Target: thiamine diphosphokinase from Sebaldella.

Target sequence: MKAVIFLNGEYDYKDNFLKKIIDKDTDIFCADGGTNYCLEKGYIPKCIYGDLDSIKPEILDKVTEMGIKTEKFPPEKDFSDFELVLEEMGYENYEKIYVVGALGKRIDFTLNNIFLMEKYNKLVILTEKEEIFFREESFTIAGKAGKTLSMVSLDSEIEGITLKGFKYPLSDRYIKRDSSILMSNVILTDKAEIIFKKGKIVVILYI

Starting minibinder sequence: QRRRNYANYSPEFFALRRRAVREYLAEEGVEGIPEEVLAHIVDARLIETAEGLRVVLEDEDGNTVEAQFPPRRRQ

A model of the two together, with the target as the first chain:
């Protein structure tokens, strides 16, 4: 079972982008203003979350007319709308969760969305240009030769990182969070390996 | 659902939350909740469907109570 979450960031996508990730077996969720883009593109969410104050009046009319489920909260709370979706959607029931509209507009929410990926490690943030995901264990990337890859540490350092199949390889290095050495690398092989002893890494793969 | 972790919240924050929830429920026209329940409520969730309005209230300990109301008036 797959899910897609619409957030209130930037939406500058080609018409067929969502068709690649949304099918008949995809549950759709919206946080507040993300509802606007979702319904404007003809998608019907399973539930809409938030205080609903960023939804256009004509979109809110559609939500009411179509009987779309909403979960509304007081504006004073210690969770973001994205966090509320993640806590209420039945997160454990999905094997794959894509997030669109996660970046842009406000940098504070962009950063918060990215940091939440440590807690909700099934999330994949998508734009037309980037696939963003989180890893705490060594991993490989297949079929992406020629693509740019950057990594950012959520911890103060990454221990023992080795990069195989990259233009700029590394062997068993300590890398501090404030180092730029992991930015804008290039995958050279069909199977690229990212091996590390300890770390919490946000991976940005350009697609 | 999942309990919030309220262990780090100050008494002043809880007082603010209780007031904010009461004002929110009044603004939304939610009535008939007993005072002994409202006195401890720090969060609310309004779930609206074609079948009606379900109000989920959460106290300082993370316990929830629910109230069900008929569908709100539509055109």
């Amino acid at each position: 079972m797959k899910a897609v979450i619409f957030l209130n960031g930037e939406y500058d996508y080609k018409d067929n982008f969502l068709k690649k990730i949304i099918d008949k077996d995809t549950d759709i969720f919206c946080a507040d203003g993300g509802t606007n883009y979702c319904l404007e593109k003809g998608y019907i969410p399973k539930c809409i979350y938030g205080d609903l104050d960023s939804i256009k009046p004509e979109i809110l009319d559609k939500v009411t007319e179509m009987g779309i489920k909403t979960e509304k909260f007081p504006p004073e709370k210690d969770f973001s709308d994205f966090e509320l979706v993640l806590e209420e959607m039945g997160y454990e029931n999905y094997e794959k969760i894509y997030v669109v509209g996660a970046l842009g507009k406000r940098i504070d929410f962009t950063l918060n969305n990215i940091f939440l990926m440590e807690k909700y490690n099934k999330l994949v943030i998508l734009t037309e240009k980037e696939e963003i995901f989180f890893r705490e264990e060594s991993f490989t990337i297949a079929g992406k030769a020629g693509k740019t890859l950057s990594m950012v540490s959520l911890d103060s350092e990454i221990e023992g990182i080795t990069l195989k199949g990259f233009k700029y390889p590394l062997s068993d290095r300590y890398i501090k969070r404030d180092s730029s050495i992991l930015m804008s690398n290039v995958i050279l092989t069909d199977k690229a390996e990212i091996i590390f002893k300890k770390g919490k890494i946000v991976v940005i793969l350009y697609i | 659902q999942r309990r919030r972790n309220y262990a780090n919240y100050s008494p002043e924050f809880f007082a603010l939350r209780r007031r904010a929830v009461r004002e929110y429920l009044a603004e939304e026209g939610v009535e008939g909740i007993p005072e002994e329940v409202l006195a401890h409520i720090v969060d609310a969730r309004l779930i609206e469907t074609a079948e009606g309005l379900r109000v989920v209230l959460e106290d300082e300990d993370g316990n929830t109570v629910e109230a069900q109301f008929p569908p709100r008036r539509r055109q």

All structures and binding outcomes here are computed predictions, with no measurements behind them.

## Mutant 1: Tyr24Phe/Ile47Thr

Q: Tyr24, in the binder's first helix, rests against target Phe73, Pro74 and Pro75. Ile47, in its first strand, lies against target Lys69 and Glu71. Up, down or flat: predicted binding after Tyr24Phe/Ile47Thr?

A: Up by a large margin, making this the current lead. Phe24 touches target Lys72, Phe73 and Pro74, and Thr47 keeps isoleucine's neighbors, although binder Arg45 loses its salt bridge to target Glu71. A ring without a hydroxyl may suit the nonpolar patch, and threonine its charged surroundings, but their contributions cannot be separated.

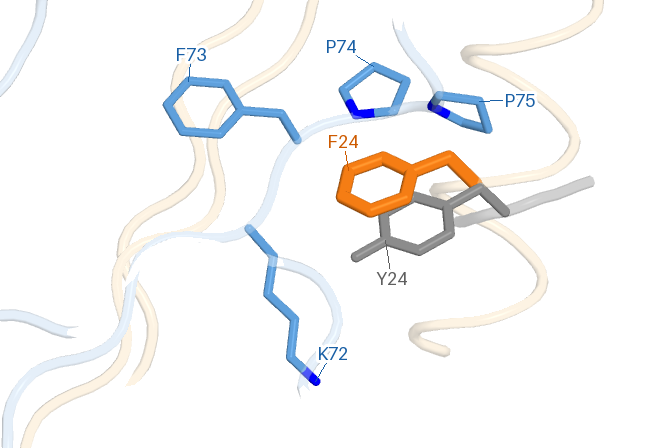
Tyr24Phe beside target Lys72, Phe73, Pro74 and Pro75, with the old side chain gray, the new one orange and target residues blue. Only one of the repeated predictions is pictured each time, with dashes for its possible hydrogen bonds; the text counts only contacts that most of the models share.

## Mutant 2: Phe13Leu

Q: Phe13, in the binder's first helix, leans on target Lys77. Does Phe13Leu leave predicted binding unchanged?

A: Yes, essentially, so the current lead stays. Leu13 has no lasting hold on the target, while binder Gln1 and Arg2 gain hydrogen bonds to target Glu87 and Glu88. Either the ring contributes little or these changes offset its loss.

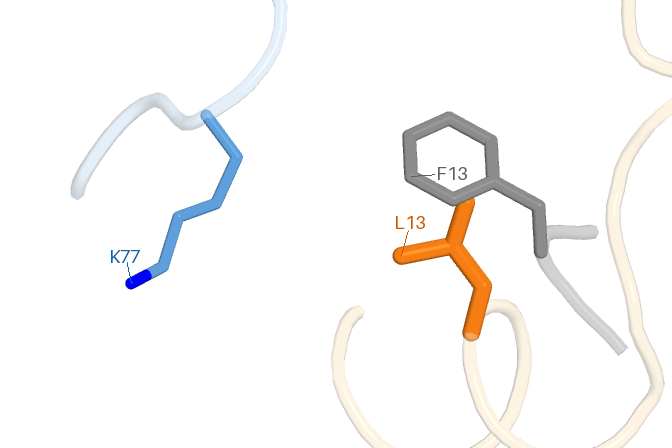
Phe13Leu near target Lys77.

## Mutant 3: Glu48Tyr

Q: Glu48, in the binder's first strand, pairs its backbone with that of target Thr70. Suppose someone swaps in Glu48Tyr. Is that an upgrade for predicted binding?

A: Yes, an upgrade, and it becomes the current lead. Tyr48 keeps the backbone hydrogen bond and also lies against target Lys72. The ring probably helps by covering lysine's long hydrocarbon stem. Binder Arg72 also stops crowding that lysine with a like charge.

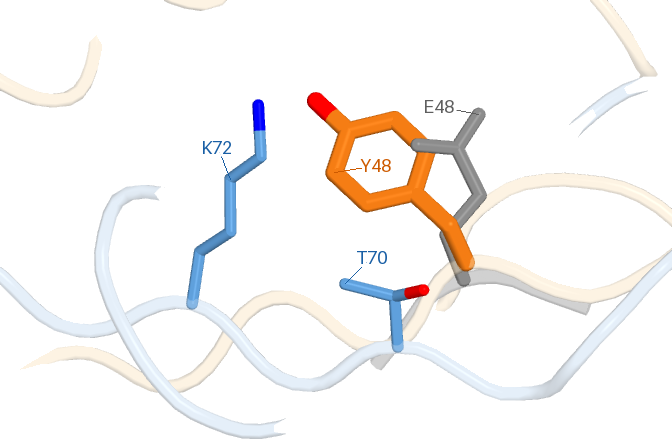
Glu48Tyr with target Thr70 and Lys72.

## Mutant 4: Arg4Tyr/Tyr48Asp

Q: Binder Arg4, in the opening loop, forms salt bridges with target Glu76 and Asp78 and touches Phe79. Binder Tyr48 bonds to target Thr70 and covers Lys72. Which way does predicted binding go after Arg4Tyr/Tyr48Asp?

A: Sharply down. Tyr4 touches target Asp78 and Phe79 but cannot form salt bridges. Asp48 keeps the backbone bond but leaves Lys72 uncovered, and binder Arg17 loses its salt bridge to target Glu76. Lost packing and lost charge pairing could both contribute.

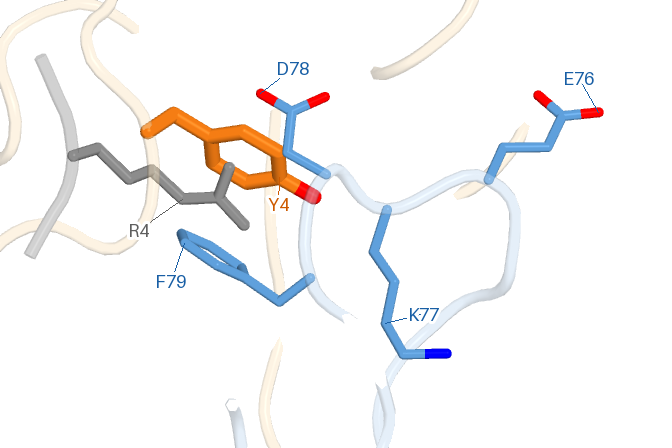
Arg4Tyr beside target Glu76, Lys77, Asp78 and Phe79.

## Mutant 5: Tyr48Ala

Q: Binder Tyr48 meets target Thr70 with its backbone and Lys72 with its ring. Does Tyr48Ala leave predicted binding unchanged?

A: No, it goes down. Ala48 still bonds to Thr70 but no longer reaches Lys72. As a lone mutation, this suggests the ring adds something beyond the backbone pairing.

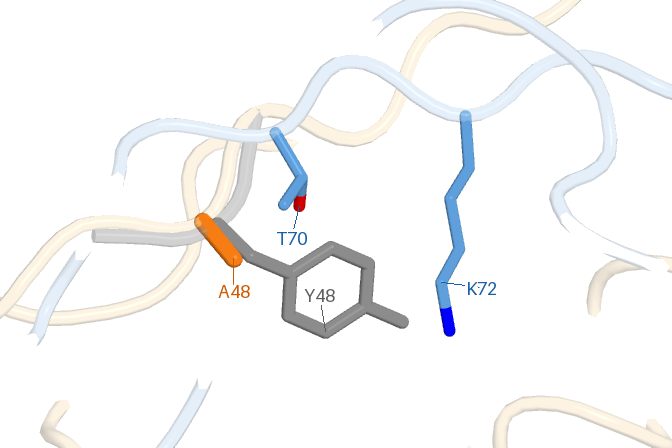
Tyr48Ala with target Thr70 and Lys72.

## Mutant 6: Val21Phe/Thr49Ile

Q: Val21, in the binder's first helix, sits against target Pro74, and Thr49, in its first strand, against target Lys69. Would Val21Phe/Thr49Ile be an upgrade for predicted binding?

A: No, a large downgrade. Ile49 still touches Lys69, but Phe21 loses its hold on Pro74, and binder Phe13 leaves target Lys77. The ring may be too bulky for valine's place, though isoleucine could share the blame.

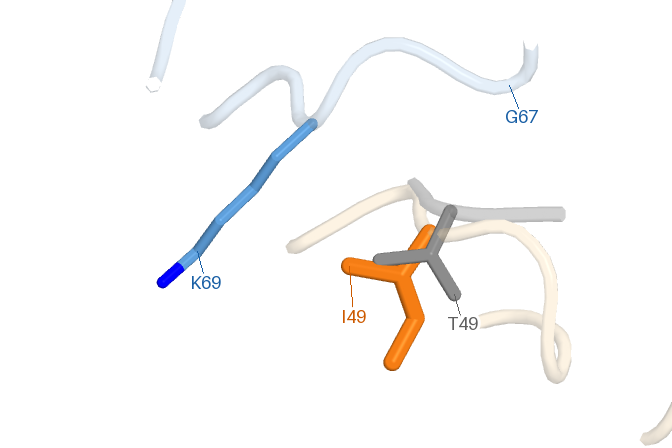
Thr49Ile near target Gly67 and Lys69.

## Mutant 7: Leu16Glu

Q: Leu16, in the binder's first helix, makes no consistent contact with the target. Up, down or flat: predicted binding after Leu16Glu?

A: Up, and this is now the current lead. Glu16 also stays clear of the target, so its contacts do not explain the gain. In the binder's tail, Arg74 gains hydrogen bonds to target Ile68 and Thr70, and Gln75 to target Lys72. Binder Asp43 no longer crowds the like-charged target Glu76, while binder Tyr9 and Phe13 lose packing. The effect is presumably indirect.

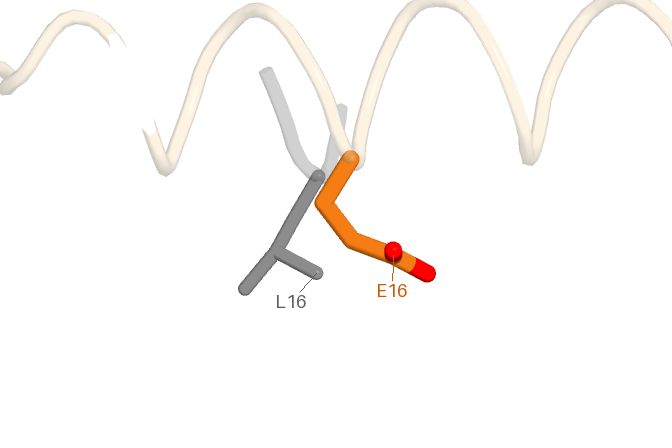
Leu16Glu, with no target residue close enough to draw.

## Mutant 8: Phe13Arg

Q: Binder Phe13 now only grazes target Asp78. Does Phe13Arg leave predicted binding unchanged?

A: Yes, about the same, and the mutation is not kept. Arg13 forms a salt bridge with Asp78, while the binder's tail loses its recently gained hydrogen bonds. These may cancel, or a charge pair exposed to water may simply be worth little.

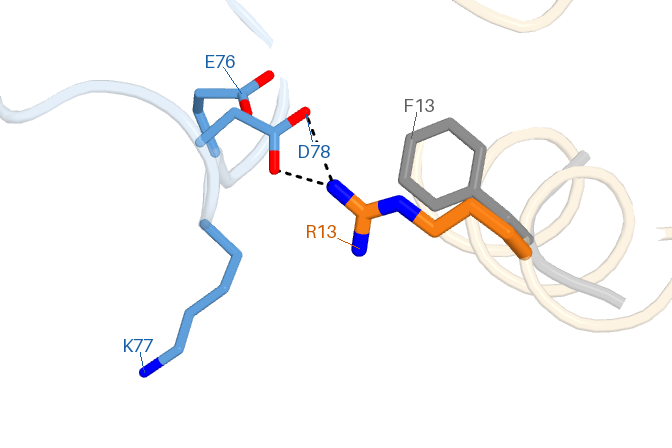
Phe13Arg beside target Glu76, Lys77 and Asp78.

## Mutant 9: Arg4Ala

Q: Binder Arg4 lies against target Asp78 and forms a salt bridge with it. Suppose Arg4Ala goes in. Is that an upgrade for predicted binding?

A: No, more of a wash, and Arg4 stays. Ala4 loses the contact at no evident cost, so the salt bridge seems dispensable. That points toward Asp48 in mutant 4's decline, although neither mutation there is tested alone.

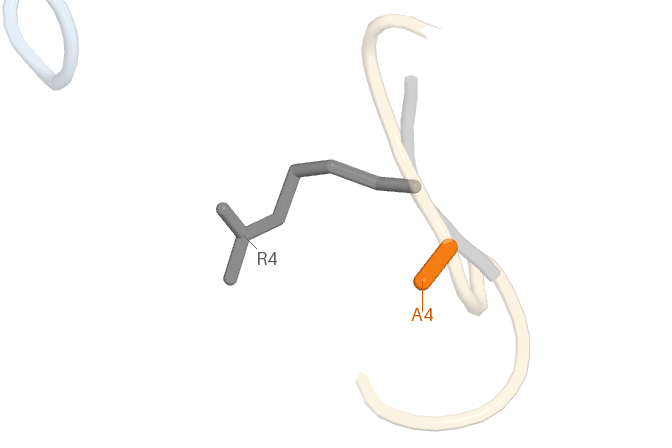
Arg4Ala, with the old binder laid onto the new pose and no target residue close enough to draw.

## Mutant 10: Gln75Asn

Q: Gln75, the binder's last residue, hydrogen-bonds through its backbone to target Lys72. Does predicted binding rise, fall or hold after Gln75Asn?

A: It holds, and the current lead stands. Asn75 only brushes target Asp51, Asp53 and Lys72. A chain end is often mobile, which may be why the lost bond matters little.

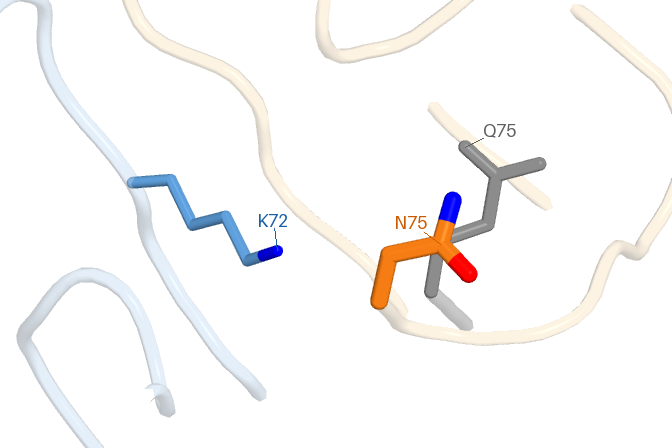
Gln75Asn near target Lys72.

## Mutant 11: Arg3Gln/Phe24Tyr

Q: Arg3, in the binder's opening loop, skims target Phe79, while binder Phe24 nestles against target Lys72, Phe73 and Pro74. Does Arg3Gln/Phe24Tyr leave predicted binding unchanged?

A: No, it goes down. Gln3 still skims Phe79, while Tyr24 trades Lys72 for target Pro75. Binder Arg17 loses its salt bridge to target Glu76, and binder Glu28 its packing against Lys72. The restored hydroxyl may shift the helix, which fits mutant 1, though Gln3 cannot be excluded.

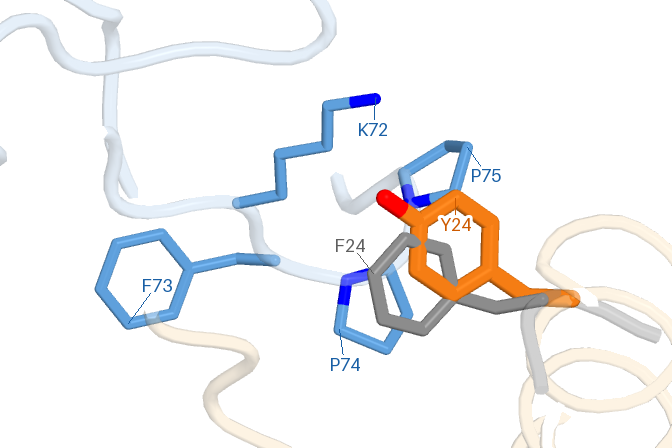
Phe24Tyr beside target Lys72, Phe73, Pro74 and Pro75.

## Mutant 12: Arg3Met/Phe24Trp

Q: Again binder Arg3 lightly touches target Phe79, and binder Phe24 sits on target Lys72, Phe73 and Pro74. Would Arg3Met/Phe24Trp be an upgrade for predicted binding?

A: No, a downgrade. Met3 loses touch with the target. Trp24 keeps phenylalanine's partners and adds Pro75, but the same Arg17 and Glu28 contacts disappear, and binder Ala44 leaves target Pro74. A larger ring may displace its neighbors, although both this mutant and the previous one also remove Arg3.

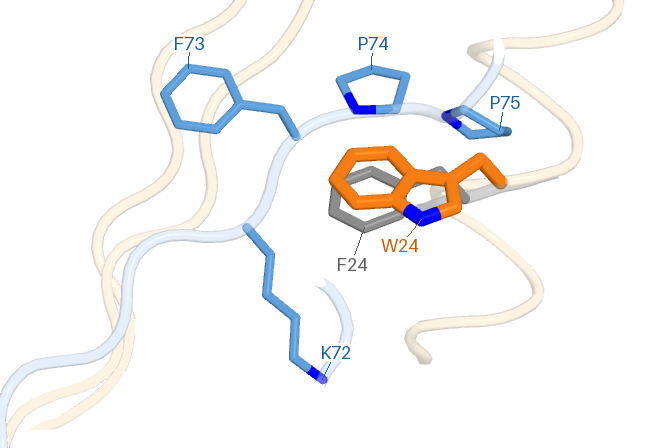
Phe24Trp beside target Lys72, Phe73, Pro74 and Pro75.

## Mutant 13: Tyr48Ser

Q: Binder Tyr48 pairs with target Thr70 and lies along Lys72. Up, down or flat: predicted binding after Tyr48Ser?

A: Down. Ser48 preserves the backbone bond but misses Lys72, and binder Arg74 lets go of target Thr64, Ile68 and Thr70. As with alanine, the missing ring is the likely cause, and a small hydroxyl side chain is no substitute.

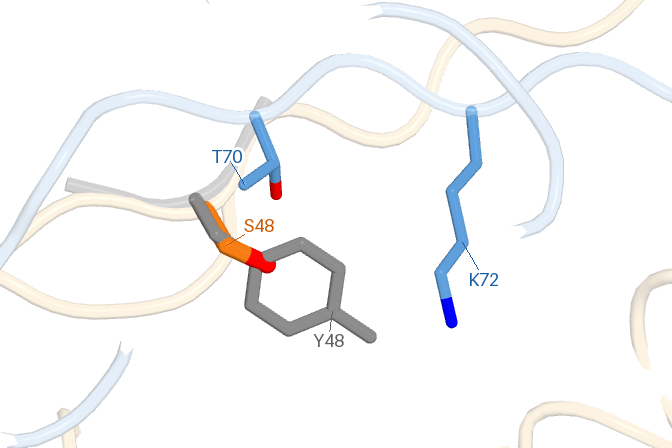
Tyr48Ser with target Thr70 and Lys72.

## Mutant 14: Tyr9Met/Phe69Tyr

Q: Tyr9, in a binder loop, grazes target Asp78. Phe69, in the binder's third strand, has no regular target partner. Does Tyr9Met/Phe69Tyr leave predicted binding unchanged?

A: Yes, roughly, so neither mutation is kept. Neither new residue settles against the target. Binder Arg74 again loses its contacts, this time at no apparent cost, suggesting the tail is a minor contributor.

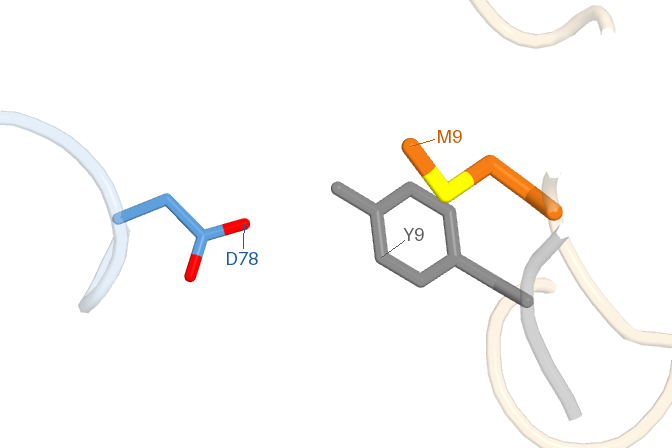
Tyr9Met near target Asp78.

## Mutant 15: Phe13Arg/Val65Ile

Q: Binder Phe13 brushes target Asp78, and Val65, in the binder's third strand, has no lasting target contact. Suppose someone swaps in Phe13Arg/Val65Ile. Is that an upgrade for predicted binding?

A: No, another wash. Arg13 again forms a salt bridge with Asp78, Ile65 stays off the target, and binder Arg74 loses its contacts. The resemblance to mutant 8 suggests Ile65 changes little.

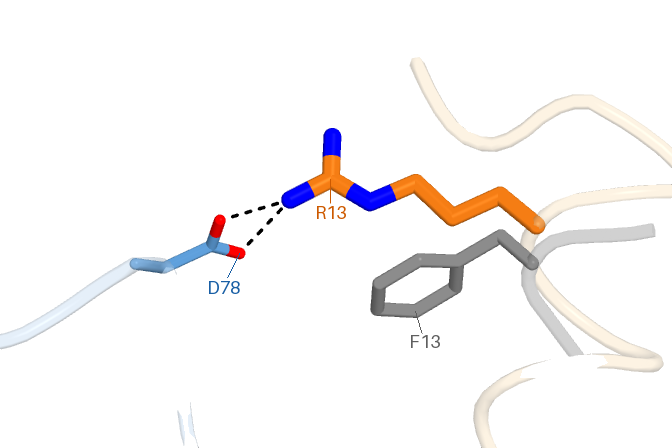
Phe13Arg near target Asp78.

## What the target favors

The best design overall is mutant 7, carrying Leu16Glu/Tyr24Phe/Ile47Thr/Glu48Tyr. It is predicted to bind far better than the starting design, with a confidently modelled interface.

Final sequence: QRRRNYANYSPEFFAERRRAVREFLAEEGVEGIPEEVLAHIVDARLTYTAEGLRVVLEDEDGNTVEAQFPPRRRQ

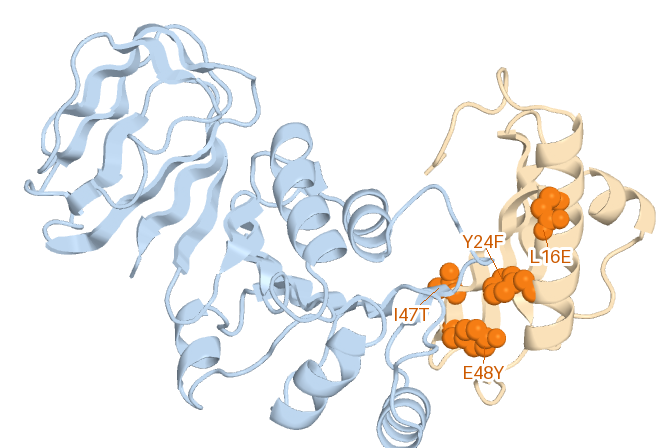
The final complex, with the target pale blue, the binder pale orange and side chains that differ from the start as orange spheres.

The predictions favor a binder strand paired with the target's strand, with the backbones of binder Leu46 and Tyr48 bonding to target Lys72 and Thr70. The clearest side-chain preference is at binder position 48, where tyrosine covers Lys72 and outperforms glutamate, alanine and serine. Alongside, binder Thr47 hydrogen-bonds to target Glu71, Thr49 touches Lys69, and Arg45 forms salt bridges with Glu71 and Glu88.

The binder's helix meets the nonpolar target Phe73 and Pro74. Phenylalanine at binder position 24 and compact valine at 21 appear to suit it, though the evidence comes from paired mutations. Binder Arg17 and Glu28 flank them with charges complementary to target Glu76 and Lys72. Glutamate is favored over leucine at binder position 16, for no clear structural reason.

The predictions argue against small or acidic side chains at binder position 48 and, less firmly, against larger rings at 24 or the Val21Phe/Thr49Ile pair. They show little reward for salt bridges to target Asp78 or for adjusting the binder's last residue.